Oily and charged side chains lie close together at this site on a bacterial inorganic triphosphatase. A binder has to cover leucines, isoleucines and aromatic rings while accommodating an arginine and several acidic residues, whose charges are costly to strip of water.

The target sequence is: MGVEIERKFLVQGSAWKTLGEPVFFRQGYLSSQKERTVRVRIEGERAVITIKSKSVGATRGEWEYPIPVADAAELLDGLCEQPLIEKYRRKIAVGAHVWEVDEFLGANAGLVVAEIELGAEDEAFDQPDWVSDEVTDDARYYNSNLIRHPYCNW

The starting design, an 87-residue minibinder, is: QTEEEDAQEDKNIFVDELVPLMKEFNAALAQGGPPAVRRHRRHRRHHRHGGEPTEEELAYLTREIRRLRRRHRRRARRRALLRALAQ

The two are predicted to dock like this:
Amino acid sequence: MGVEIERKFLVQGSAWKTLGEPVFFRQGYLSSQKERTVRVRIEGERAVITIKSKSVGATRGEWEYPIPVADAAELLDGLCEQPLIEKYRRKIAVGAHVWEVDEFLGANAGLVVAEIELGAEDEAFDQPDWVSDEVTDDARYYNSNLIRHPYCNW
Amino acid sequence: QTEEEDAQEDKNIFVDELVPLMKEFNAALAQGGPPAVRRHRRHRRHHRHGGEPTEEELAYLTREIRRLRRRHRRRARRRALLRALAQ
């Protein structure tokens, strides 16, 4: 099947803050329209610009190209739809899996979400002490909804 | 008419210019490289495009994006001047 399975959790305590290296993410959309999505994202010291478009050609899903970080910052600040998503992402190894812990900033400040990618729906994984409630199916935590209804307005 | 409406219109124009540029760039990568480097169009024997563009191809895209950004800034400056004069 080759389907990526991702589960999303809240975190508790502060132990996760000393695990992994935080990487600053800043992202936004030059266009969020379904047939012409253009995203700009800074990931630490690199940046990418992504265009997504669907066509009958089936193999043309997404194009992603690195751009200079300074150029990405100018696009994010001056042209992207507001608000942006800003967060620190930590990759934390636990057993045979890597958790991505996103500590949100700005309008979503105070929100911390941990994600784990699994190879199968029933794959076992260790839950570290800093992982709490599962929110995989809670739409409030979707990135698209965090943009339109940020945590500060819950 | 407002400052916010002008900014949104200018952004929409920028996106309308950028999207075809990126699509043409990606299509050119599939065909063996972007067409804009006519000074070095003499050879394509060892073109590799397994999903990652060359440094030359990235520099071309960067220059084109920067050109569109300059056009956008010039357009925004012109609108601000016209608005100030209308007051």

The structures and binding outcomes here are all predictions, with no experimental measurement behind them. Each design is made from the current lead, initially the starting design, which has no reliable placement on the target. Target residues are labelled as such, and all others belong to the binder.

With methionine in place of Lys11 and glutamate in place of Phe14, the design is a worse predicted binder than the current lead. The first helix loses a positive charge and an aromatic ring and gains an acid, but there are no dependable contacts to explain the loss.

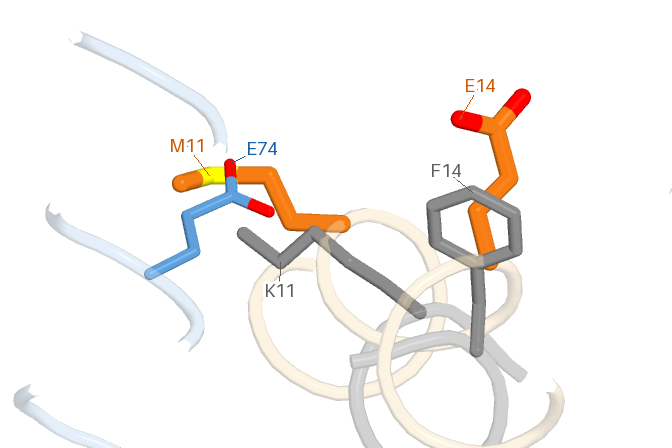
Methionine in place of Lys11 and glutamate in place of Phe14 near target Glu74, with old side chains gray, new ones orange and target residues blue. Here and below, any dashes link polar atoms that lie close in one sampled model; a bond that most other predictions lack is treated as absent in the text.

With methionine in place of Pro53 and aspartate in place of Arg66, predicted recognition of the target is poorer. A loop loses a rigid residue and a charge on the second helix is reversed, while the placement stays uncertain.

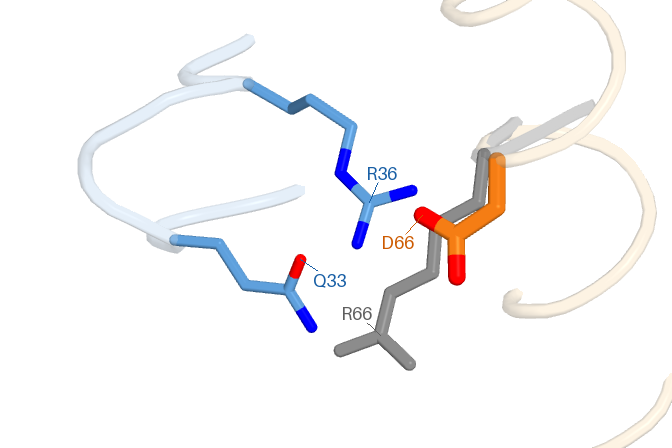
Aspartate in place of Arg66, with target Gln33 and Arg36.

Putting tryptophan in place of Leu18 and tyrosine in place of Asn26 lowers predicted affinity. Extra aromatic bulk on the first helix and the adjoining loop does not settle the binder on the target.

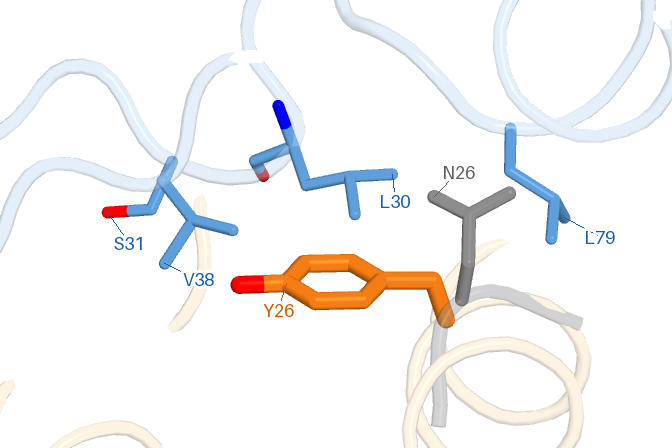
Tyrosine in place of Asn26, with target Leu30, Ser31, Val38 and Leu79.

Where glutamate stands in place of Asp16 and tyrosine in place of Arg69, modelled affinity slips. One helix gets a longer acid and the other trades a charge for a ring, with no trustworthy interface to show which matters.

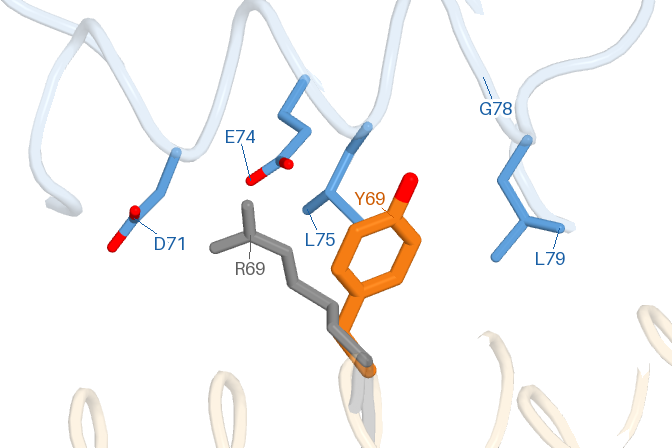
Tyrosine in place of Arg69, with target Asp71, Glu74 and Leu75.

For lysine in place of both Arg66 and Arg69, the computed result is a loss of binding relative to the current lead. Both second-helix positions stay positive, so the difference presumably lies in shape or hydrogen bonding, though no firm contacts confirm this.

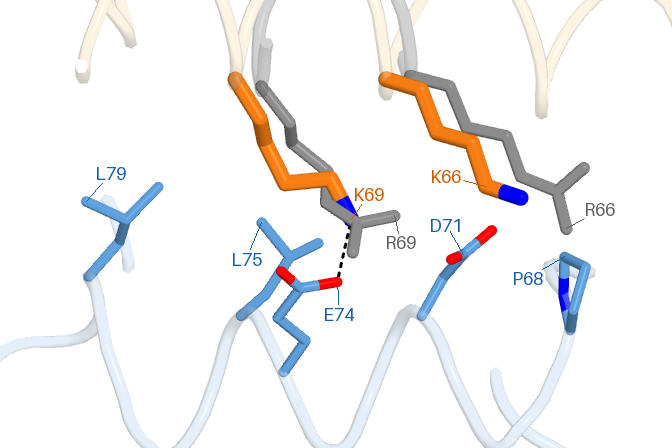
Lysine in place of Arg66 and Arg69, with target Pro68, Asp71 and Glu74.

Tyrosine in place of Phe14 and glutamine in place of Arg66 make a worse predicted binder than the current lead. The first helix gains a hydroxyl, the second loses a charge, and the binder's position remains unresolved.

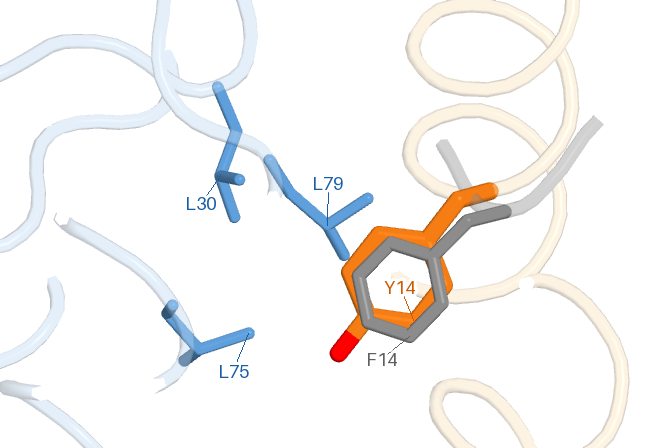
Tyrosine in place of Phe14, with target Leu30, Leu75 and Leu79.

In the design with glutamine in place of Leu61 and leucine in place of His72, modelled recognition is poorer. The second helix becomes more polar at one point and oilier at another, again without a reliable interface.

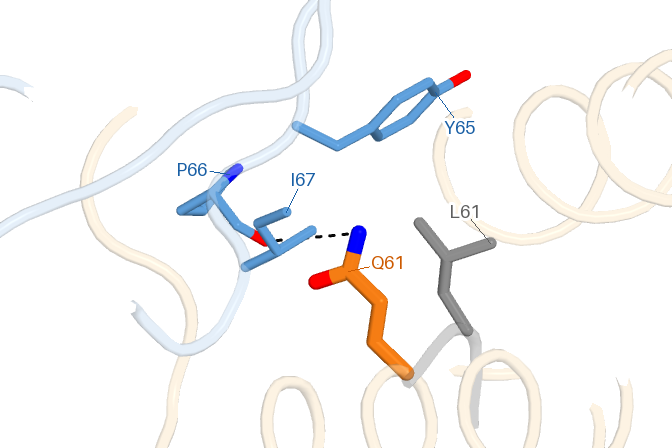
Glutamine in place of Leu61, with target Tyr65, Pro66 and Ile67.

Introducing tyrosine in place of Lys11 and phenylalanine in place of Met22 lowers expected affinity. The first helix carries two more rings, but where they would meet the target is unclear.

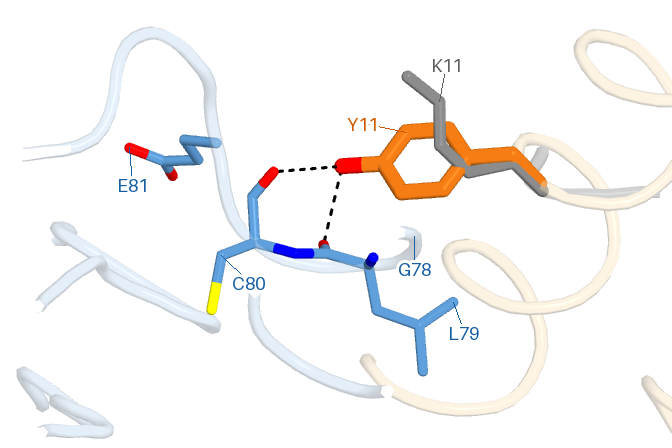
Tyrosine in place of Lys11, with target Gly78, Leu79, Cys80 and Glu81.

With isoleucine in place of Leu29 and phenylalanine in place of Arg66, predicted affinity falls. A reshaped loop residue and an aromatic group on the second helix leave the placement in doubt, and the starting design remains the current lead.

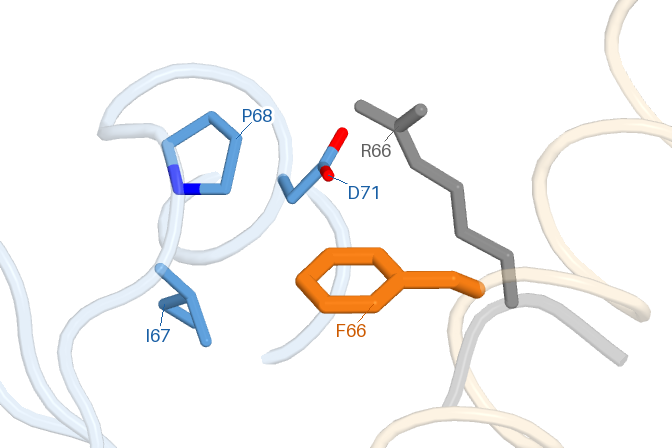
Phenylalanine in place of Arg66, with target Ile67, Pro68 and Asp71.

For arginine in place of Lys11 and proline in place of Asn26, the result is a large predicted gain in binding over the current lead. The binder now takes a defined position. Arg11, on the first helix, rests against target Leu30, Leu79, Cys80 and Glu81 and hydrogen-bonds to the backbone of target Leu79. Arginine plausibly suits this spot because it combines a long packing surface with a hydrogen-bonding tip. Pro26 only grazes target Tyr65, although it may stiffen the loop just after the helix. Neither change can be credited alone, and both are carried forward.

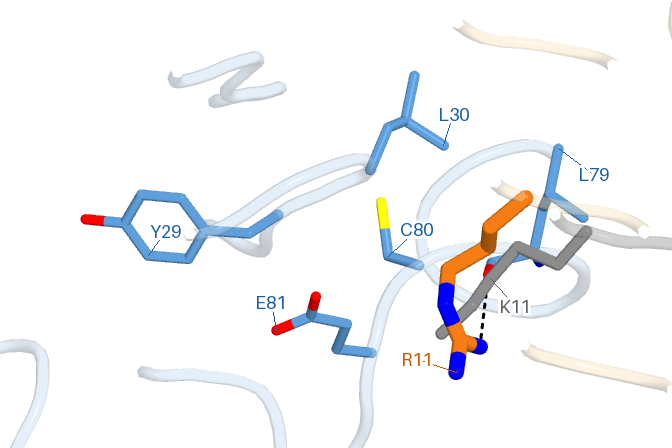
Arginine in place of Lys11, with target Leu30, Leu79, Cys80 and Glu81.

Glycine in place of Arg11 and asparagine in place of Asp16 make a far worse predicted binder than the current lead. The defined placement disappears. Glycine removes the side chain that reached target Leu79 and tends to weaken helices, while neutral asparagine cannot keep Asp16's salt bridge to target Arg36. Either could contribute.

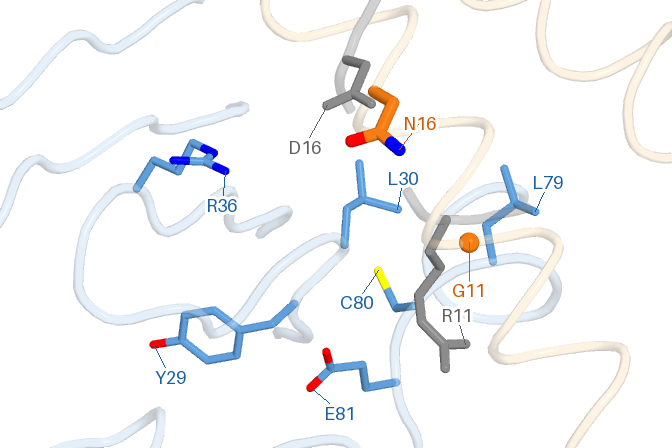
Glycine in place of Arg11 and asparagine in place of Asp16, with target Leu30, Arg36 and Leu79.

With serine in place of Asp16 and alanine in place of Lys23, computed recognition is poorer. These shorter first-helix residues give up the salt bridge to target Arg36 and the packing against target Trp63, respectively. Val15 also loses touch with target Arg36, and a new contact between Leu29 and target Glu64 apparently does not compensate.

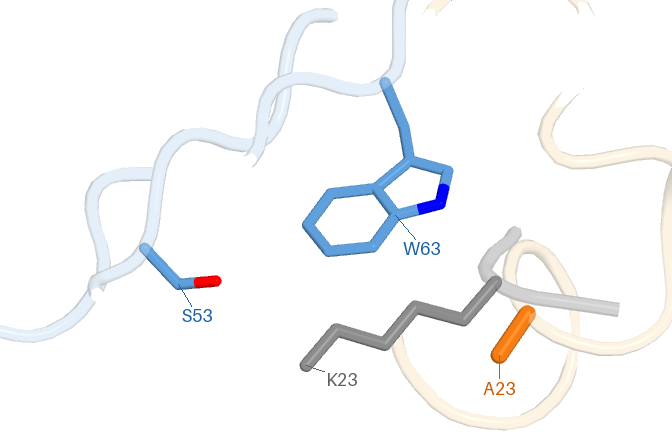
Alanine in place of Lys23, with target Ser53 and Trp63.

Putting methionine in place of both Lys23 and Arg69 raises predicted affinity. Met23 lies against target Trp63, as the lysine did. On the second helix, Arg69 formed salt bridges with target Asp71 and Glu74 and touched target Leu75; Met69 packs against all three without the charge pairing. Val15 loses its contacts with target Arg36 and Val38. Flexible, neutral chains may cover these surfaces at a lower cost in shed water, though the two effects cannot be separated. This design becomes the current lead.

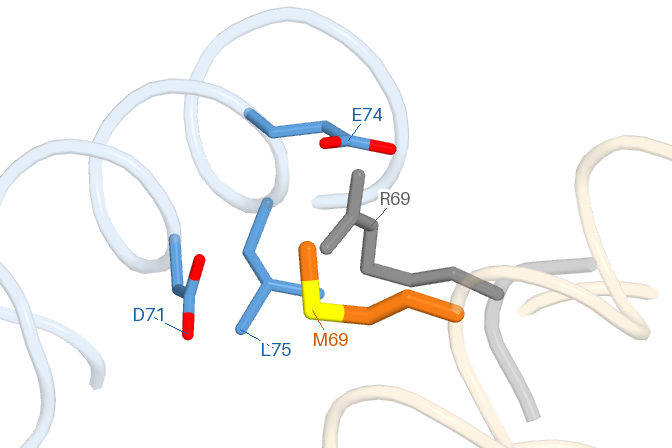
Methionine in place of Arg69, with target Asp71, Glu74 and Leu75.

Where lysine stands in place of Arg11 and leucine in place of Val15, modelled affinity is roughly preserved. Lys11 lacks arginine's packing but hydrogen-bonds to the backbones of target Leu30 and Leu79. Leu15 keeps valine's contact with target Leu30 and exchanges target Ser31 for target Val38. The binder shifts, and Phe14 leaves target Leu30. Gains and losses may cancel, and neither change is kept.

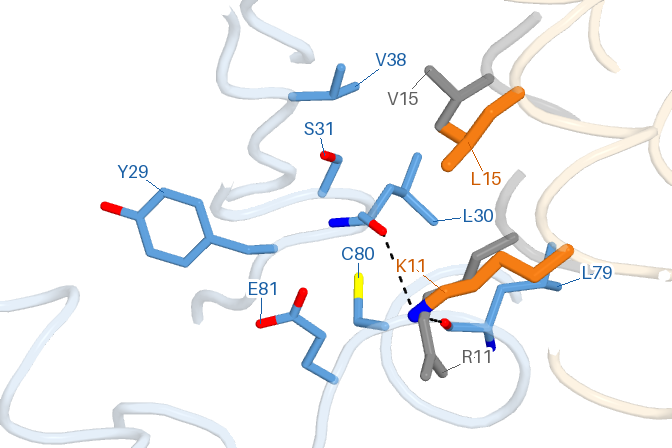
Lysine in place of Arg11 and leucine in place of Val15, with target Leu30, Val38 and Leu79.

For glutamine in place of Met23 and aspartate in place of Glu57, predicted binding is about level with the current lead. Glutamine still leans on target Trp63, suggesting that reach matters more here than oiliness. Position 57, on the second helix, makes no lasting target contact with either acid. The current lead stays.

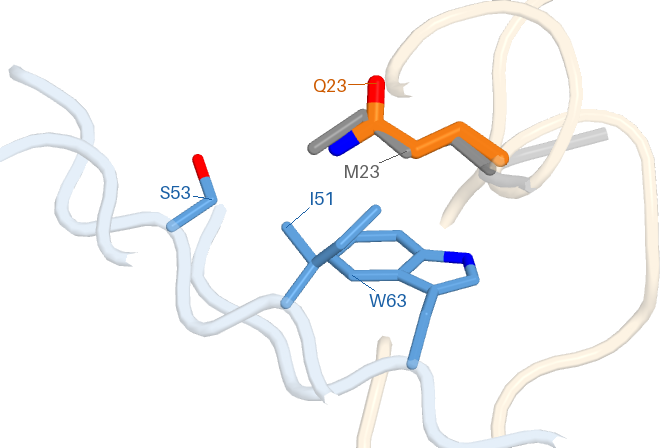
Glutamine in place of Met23, with target Ile51, Ser53 and Trp63.

With leucine in place of Phe25 and methionine in place of Leu58, the design is predicted to bind about as well as the current lead. Position 25 still meets target Tyr65 and position 58 still meets target Pro66, which Pro53 also reaches as the binder shifts. Both helix positions seem to accept another hydrophobic side chain, but the changes are not adopted.

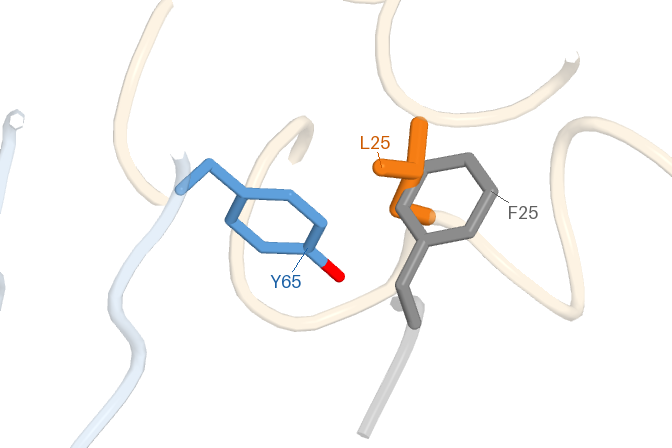
Leucine in place of Phe25, with target Tyr65.

The best design overall has arginine in place of Lys11, proline in place of Asn26, and methionine in place of Lys23 and Arg69. Its interface is confidently modelled, and it is predicted to bind far better than the start.

Its sequence is: QTEEEDAQEDRNIFVDELVPLMMEFPAALAQGGPPAVRRHRRHRRHHRHGGEPTEEELAYLTREIRRLMRRHRRRARRRALLRALAQ

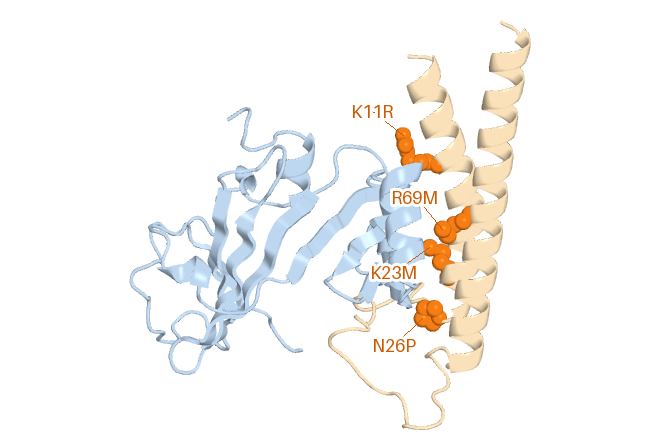
The whole final complex, with the target pale blue, the binder pale orange and side chains that differ from the start as orange spheres.

The predictions favor two helices presenting a largely hydrophobic face. On the first, Phe14 covers target Leu30, Leu75 and Leu79, and Val15 adds to the packing on target Leu30. Leu18, Val19 and Met22 between them cover target Ile49 and Ile51. Met22, Phe25, Pro53 and Leu61 gather around target Tyr65, while Leu58, Thr62 and His72 meet target Pro66, Pro68 and Leu79, respectively. Arg66 and Arg73 pair with target Asp71 and Glu74, which may be why position 69 can be neutral.

They also favor a long hydrogen-bond donor at position 11 for the backbone of target Leu79, accompanied by proline at 26, and a side chain at 23 long enough to reach target Trp63. Conservative hydrophobic changes at 15, 25 and 58 appear tolerated. Glycine at 11, alanine at 23 and loss of the acid at 16 look best avoided, although each is seen only alongside another change, and Asp16's salt bridge is not among the best design's contacts.